# An antibody Fv against a PBP domain-containing protein

## The starting interface

The target was a PBP domain-containing protein from Verrucomicrobiota.

Target sequence: MSTASAAPVLIGNSSLDGVSLSDSDIQAVLLGKNVSLGGKRVVIVVAKASDGQEAFLKSKIGKTGSQFNNHWRKLFMTGGGVAPTQVAAESDVVSVVAATSGAIGIVDDSLVGGLPVVGK

Starting heavy and light variable domains: VH: QVQLQQSGAELVRPGASVTLSCKASGYDFTELVIHWVKQTPVHGLEWIGTIFTWDDEIAYNQKFKGKAILTAGKSSSTAYMELRSLTSEDSAVYYCTGWDFGRAYWGQGTLVTVSA VL: DVVMTQTPLSLPVSLGDQASISCRSSQSLLGSNGTNNLHWYLQKPGQSPNLLIYKASNRASGVPDRFSGSGSGTDFTLKISRVEAEDLGVYFCSQIVKRTFTFGGGTKLEIK

Numbering is sequential along each chain. All structures and binding changes were computed, reflecting a model's assessment of each variant's interface rather than an experiment.

The starting design sat across a helical stretch of the target, Asn69 to Thr78, and its neighboring loops. Heavy Glu31 and Asp100 formed salt bridges with target Arg73, as heavy Asp55 and Glu57 did with target Lys74. Heavy Phe52, Trp54 and Phe101 lay along the helix, while heavy Val33, His35 and Trp99 and light Ile96 surrounded target Met77. The light chain also covered target Phe76 and reached the loops through CDR-L1.

Each variant was made from the baseline, the best design up to that point, and compared with it.

## The helix face and adjoining loops

The first variant changed heavy Tyr27 to Phe, Phe52 to Leu and Phe101 to Tyr. Tyr27 had grazed target Arg73, Phe52 had rested on Lys74, and Phe101 had contacted Asn69, Trp72, Arg73 and Ala83. The combination was predicted to be very harmful and was dropped. No reliable pose emerged, so the damage could not be traced to one mutation.

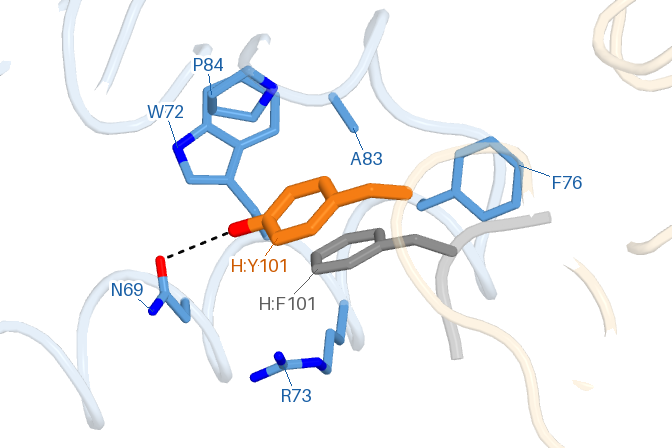
Heavy Phe101 to Tyr near target Trp72, Arg73 and Ala83, with the old side chain gray, the new one orange and target residues blue. Dashes in these pictures mark polar contacts in a single prediction; the description keeps to bonds found in a majority of the models.

On the light chain, Ser32 to Lys, Asn33 to Gly and Val97 to Leu came together. Ser32 had lacked a steady partner, and Val97 had brushed target Thr78. Asn33 had touched target Val35 and Gly81 and made a backbone hydrogen bond to Arg41. Predicted affinity increased, and all three mutations entered the baseline. Lys32 lay against target Lys33, Val35 and Gly80, hydrogen-bonded to the backbone of Gly32 and Lys33, and paired its own backbone with Gly79. Gly33 kept the Arg41 bond, while Leu97 remained peripheral. Lysine's reach to exposed backbone may explain the gain, although it was not tested alone.

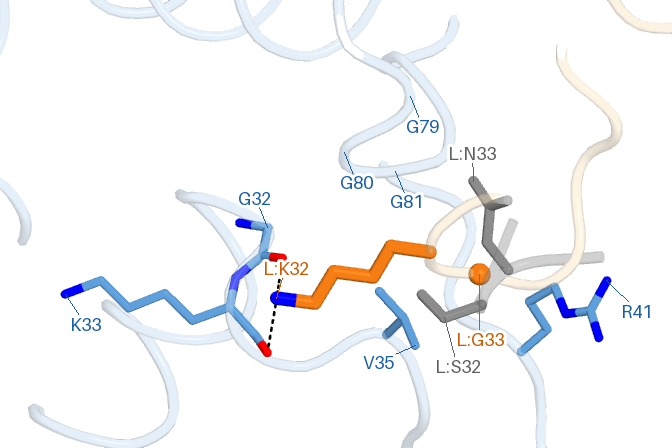
Light Ser32 to Lys and Asn33 to Gly beside target Gly32, Lys33, Val35, Arg41 and Gly79.

Next came heavy Trp54 to Leu, heavy Phe101 to Tyr and light Tyr54 to Val. Trp54 had covered target Asn70 and Lys74, Phe101 had met Trp72, Arg73, Phe76 and Ala83, and Tyr54 had leaned on Phe76. The set was predicted to be harmless, but without a gain it was not kept. Leu54 shifted toward target Ser66, Gln67 and Asn70, Tyr101 retained only Ala83, and Val54 disengaged. New contacts from heavy Asp55 to target Asn70 and heavy Glu57 to Lys74 may have compensated.

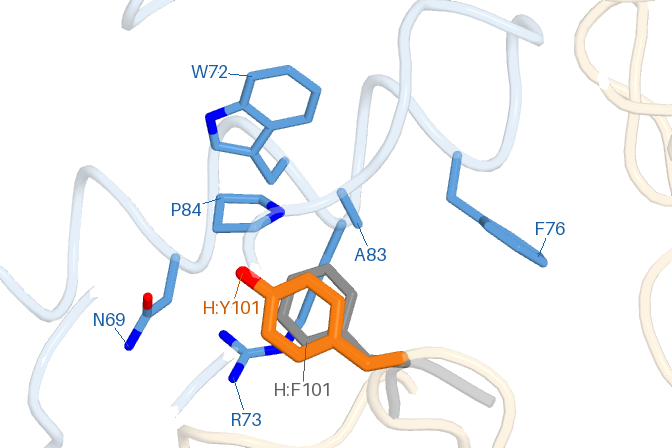
Heavy Phe101 to Tyr with target Trp72, Arg73, Phe76 and Ala83.

## Around target Phe76

Light Lys55 to Glu reversed the charge of a residue that had touched target Phe76 and hydrogen-bonded to its backbone. Predicted affinity hardly moved, and the baseline stood. Glu55 only skimmed the ring, suggesting that the lysine's contacts contributed little.

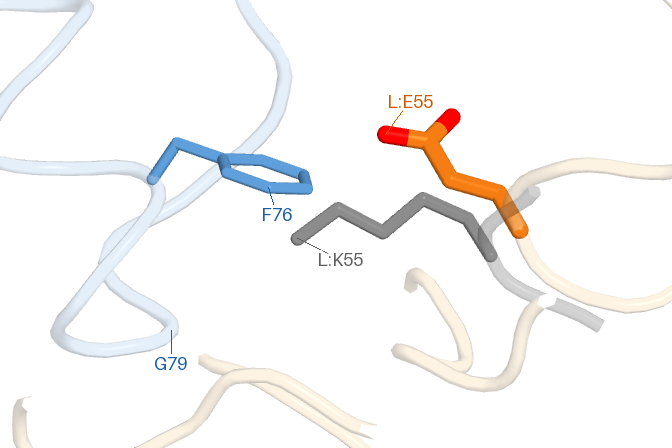
Light Lys55 to Glu near target Phe76 and Gly79.

Light Tyr54 to Phe removed the hydroxyl from a framework ring resting on target Phe76. This was predicted to be neutral and was not adopted. Phe54 made the same contact, so the hydroxyl appeared dispensable.

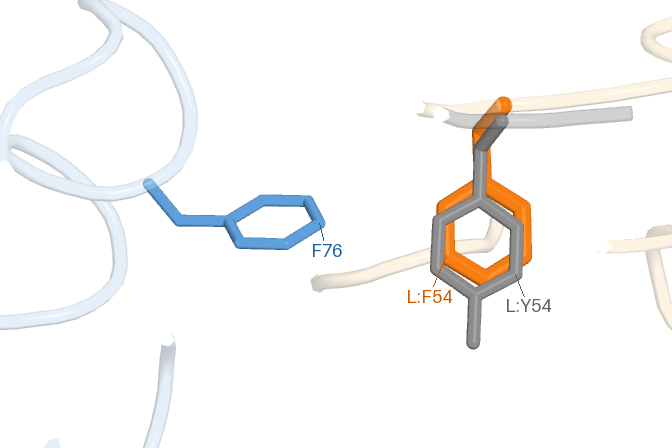
Light Tyr54 to Phe beside target Phe76.

## Target Lys74, Arg73 and their surroundings

In CDR-H2, heavy Trp54 to Lys, Asp55 to Asn and Glu57 to Lys were combined. The tryptophan had lain over target Asn70 and Lys74, and the acids had paired with Lys74. The variant was predicted to bind far more weakly and was discarded. It yielded no dependable pose, but replacing an acidic patch with a basic one opposite a lysine plausibly caused repulsion.

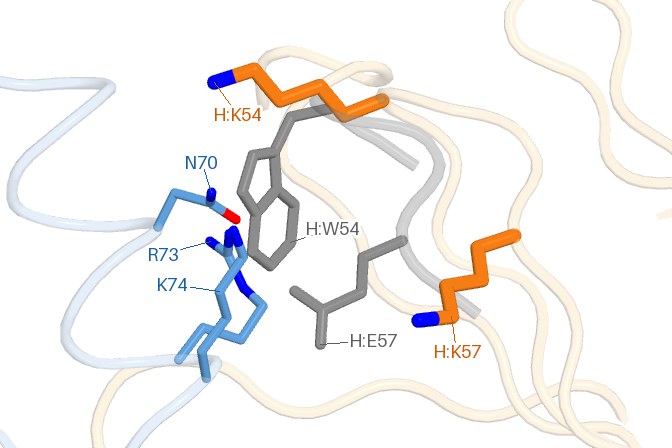
Heavy Trp54 to Lys and Glu57 to Lys with target Asn70, Arg73 and Lys74.

Another variant joined heavy Glu31 to Ser, heavy Asp100 to Trp and light Lys55 to Ile. Both acids had formed salt bridges with target Arg73, Glu31 had also bonded to Ser66, and Lys55 had engaged Phe76. Predicted affinity decreased sharply, so none was kept. Ser31 held only a backbone bond to Arg73, Trp100 pressed against Trp72, Arg73 and Ala83, and Ile55 still touched Phe76. Leaving Arg73 without any acidic partner was a likely cost.

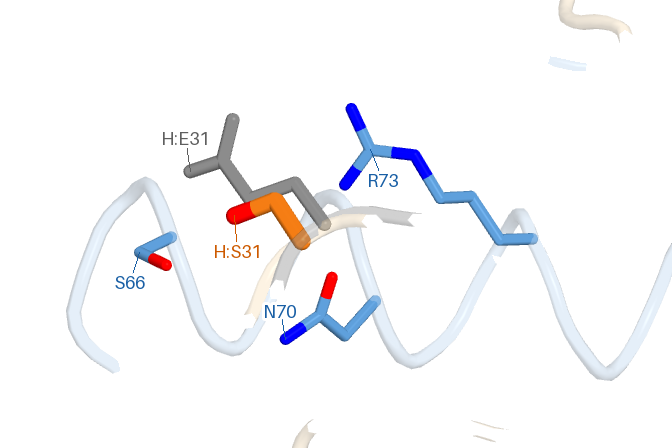
Heavy Glu31 to Ser near target Ser66, Asn70 and Arg73.

Heavy Phe52 to Val, heavy Phe101 to Trp and light Lys55 to Met followed. Phe52 had spanned target Lys74 and Met77, Phe101 had sat among Trp72, Arg73, Phe76 and Ala83, and Lys55 had bonded to the Phe76 backbone. Together they were predicted to diminish binding and were set aside. Val52 lost Met77, Met55 merely touched Phe76, and Trp101 moved toward Asn69, Pro84 and Gln86 while keeping Ala83. Light Gly33 also lost its bond to target Arg41. A poorer fit along the helix was possible, with no single mutation clearly responsible.

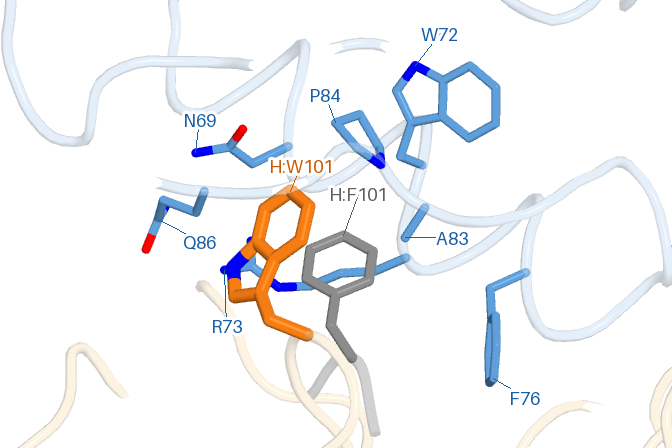
Heavy Phe101 to Trp with target Asn69, Trp72, Ala83, Pro84 and Gln86.

Heavy Asp100 to Pro, on its own, replaced the CDR-H3 partner of target Arg73. It was predicted to be harmful, and the aspartate stayed. Pro100 found no lasting contact, although light Arg99 now reached target Thr78. The missing salt bridge probably mattered, and proline may also have constrained the loop.

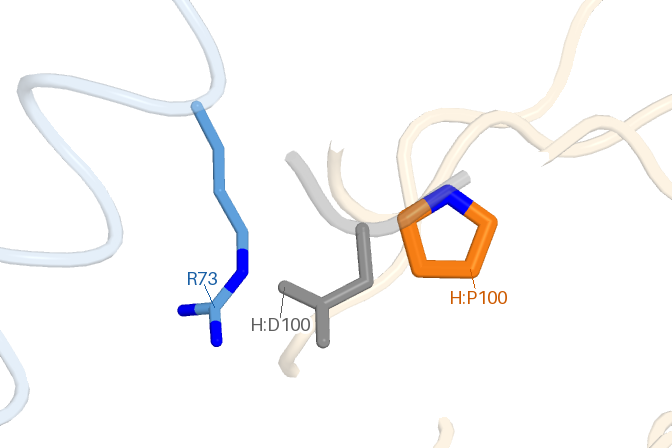
Heavy Asp100 to Pro beside target Arg73.

Heavy Gly102 to Met added a side chain where the loop had just brushed target Phe76. Predicted binding was essentially unchanged, and glycine remained. Met102 did not settle against the target, so its bulk apparently went unused.

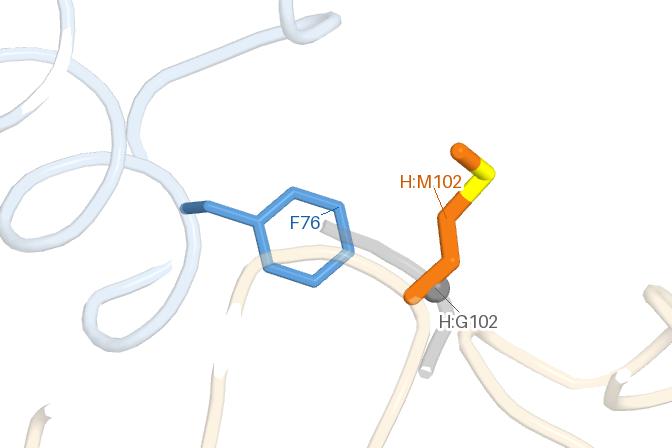
Heavy Gly102 to Met near target Phe76.

## The contacts of CDR-H1, CDR-H2 and CDR-L1

Heavy Trp54 to Phe was combined with light Lys32 to Leu and Gly33 to Asp. Trp54 had contacted target Asn70 and Lys74, Lys32 had bonded to the backbone of Gly32, Lys33 and Gly79, and Gly33 had bonded to Arg41. This variant was predicted to bind more weakly and went no further. Phe54 preserved the tryptophan's contacts, but Leu32 made only a backbone bond to Arg41, and Asp33 touched Val82. That pointed tentatively to the lost lysine network, since leucine's side chain cannot donate hydrogen bonds.

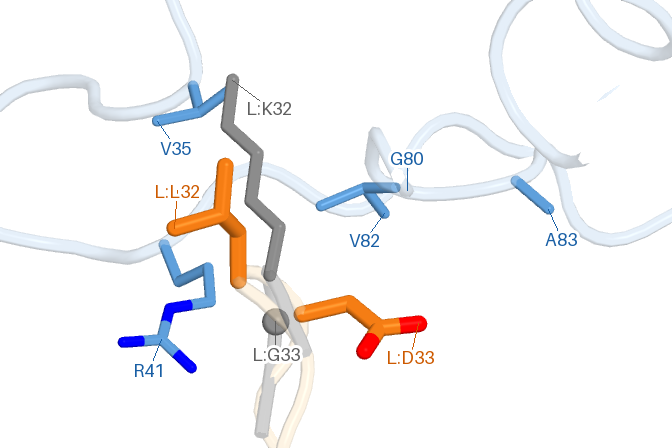
Light Lys32 to Leu and Gly33 to Asp near target Val35, Arg41 and Val82, with the old binder laid onto the new pose.

Heavy Phe52 to Asp put an acid in place of the ring lying on target Lys74 and Met77. The mutation was predicted to be severely harmful and was rejected. No trustworthy pose was found. Despite the nearby lysine, this position probably needed nonpolar bulk, as burying a charge beside methionine is costly.

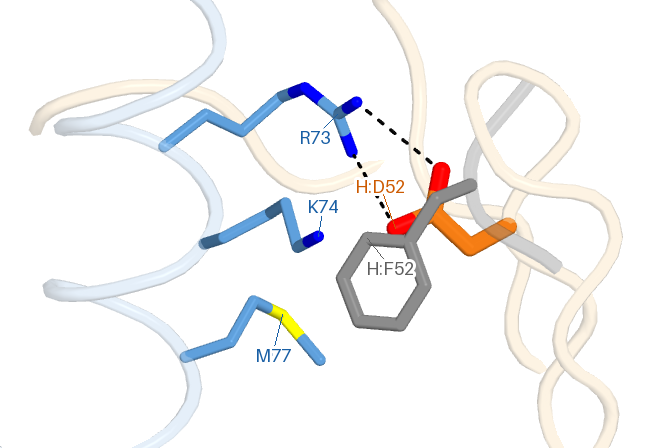
Heavy Phe52 to Asp with target Arg73, Lys74 and Met77.

Three side chains were then shortened: heavy Glu31 to Ser, heavy Val33 to Ala and light Lys32 to Thr. Glu31 had engaged target Ser66 and Arg73, Val33 had grazed Arg73, and Lys32 had stretched across the target loops. Predicted affinity decreased, leaving the baseline in place. Ser31 kept its backbone bond to Arg73, Ala33 touched Met77, and Thr32 retained only the backbone pairing with Gly79. Losing lysine's reach again offered a plausible, though not isolated, explanation.

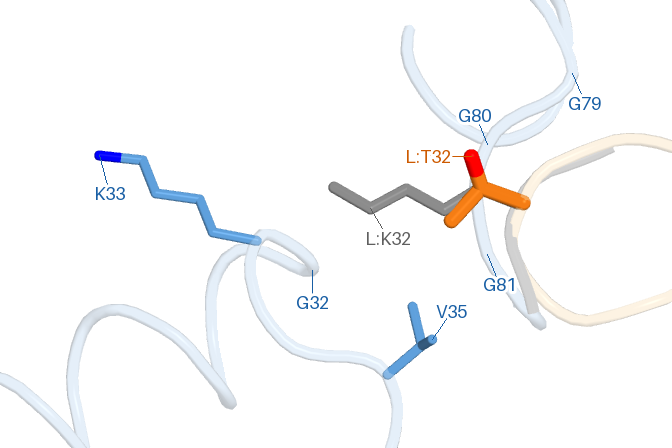
Light Lys32 to Thr near target Gly32, Lys33, Val35 and Gly79.

Heavy Glu31 to Gln neutralized a residue that had bonded to target Ser66 and formed a salt bridge with Arg73. It was predicted to be harmless but no improvement, and was not retained. Gln31 still lay against Arg73 and hydrogen-bonded to it, while light Lys32 gained a backbone bond with target Gly81. The negative charge here seemed unnecessary.

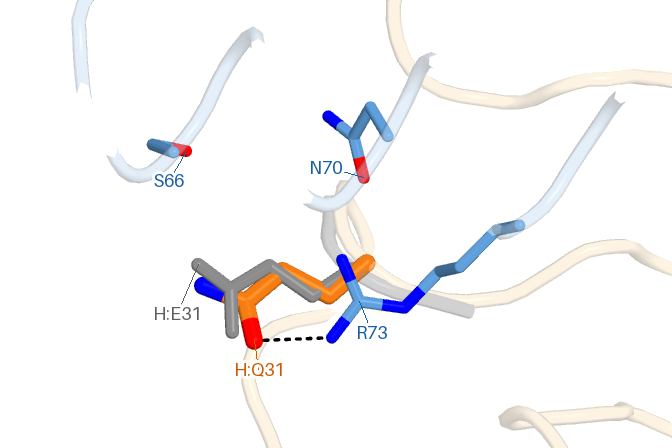
Heavy Glu31 to Gln with target Ser66, Asn70 and Arg73.

## Target Met77 and Arg73

Light Ile96 to Thr placed a hydroxyl in CDR-L3, where isoleucine had simply rested on target Met77. It was predicted to boost binding greatly and joined the baseline. Thr96 kept that contact and hydrogen-bonded to the Met77 backbone, while light Lys98 gained a backbone pairing with target Thr78. Threonine probably suited the helix end, where carbonyls often lack partners. Heavy Thr30 lost its backbone bond to target Asn70, evidently an affordable loss.

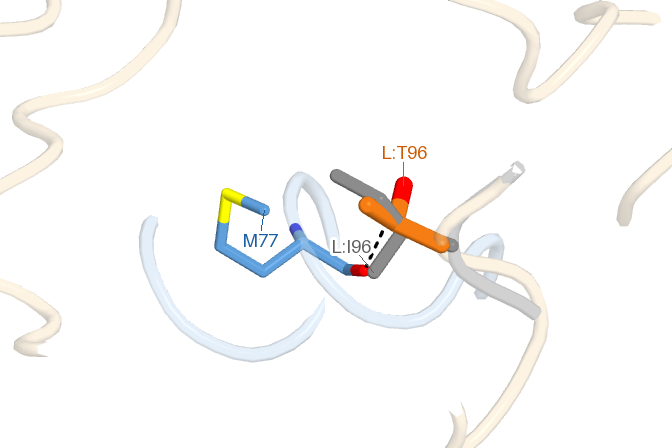
Light Ile96 to Thr beside target Met77.

Heavy Glu31 to Lys reversed the charge of a residue that had lain against target Arg73, held by a salt bridge and a backbone bond. The variant was predicted to bind more tightly and became the baseline. Lys31 kept the packing and backbone bond but brought like charges close together. The contacts did not explain the gain.

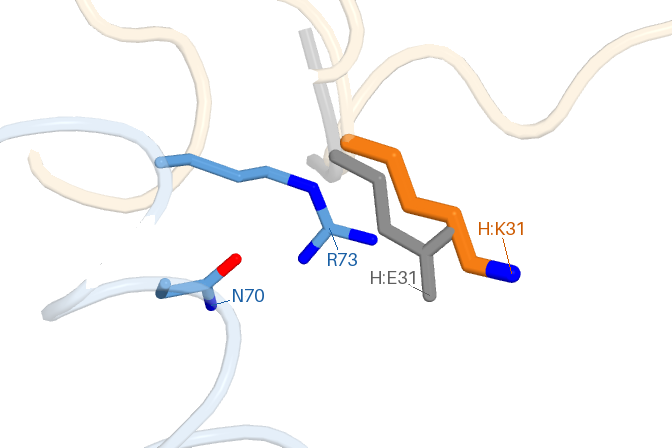
Heavy Glu31 to Lys near target Asn70 and Arg73.

## What this target wants

The best design carried heavy Glu31 to Lys and light Ser32 to Lys, Asn33 to Gly, Ile96 to Thr and Val97 to Leu. It was predicted to bind far more tightly than the start, with a confidently modelled interface.

Final sequences: VH: QVQLQQSGAELVRPGASVTLSCKASGYDFTKLVIHWVKQTPVHGLEWIGTIFTWDDEIAYNQKFKGKAILTAGKSSSTAYMELRSLTSEDSAVYYCTGWDFGRAYWGQGTLVTVSA VL: DVVMTQTPLSLPVSLGDQASISCRSSQSLLGKGGTNNLHWYLQKPGQSPNLLIYKASNRASGVPDRFSGSGSGTDFTLKISRVEAEDLGVYFCSQTLKRTFTFGGGTKLEIK

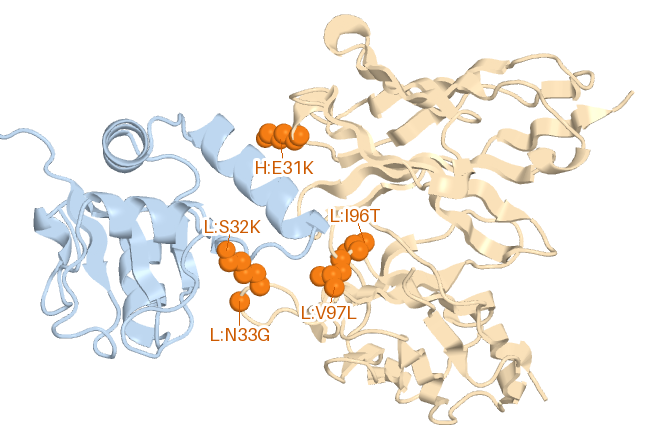
The final complex, with the target pale blue, the binder pale orange and side chains that differ from the start as orange spheres.

The predictions favored hydrogen bonds to the target's exposed backbone. Threonine at light 96, bonding to target Met77, gave the clearest gain. Lysine at light 32, reaching target Gly32 and Lys33, also appeared valuable, although it was only ever changed alongside other residues.

Along the helix, they favored Phe at heavy 52 against target Lys74, nonpolar packing around Met77, and Asp at heavy 100 opposite Arg73. Grouped mutations gave weaker support for acids at heavy 55 and 57 and Phe at heavy 101. Heavy 31 needed no acid, tolerating Gln and doing better with Lys, while light 54 and 55 and heavy 102 accepted substitutions without benefit.

The changes the predictions disfavored were an acid at heavy 52, a basic CDR-H2 facing target Lys74, loss of Asp at heavy 100, and combinations that gave up the reach of light Lys32.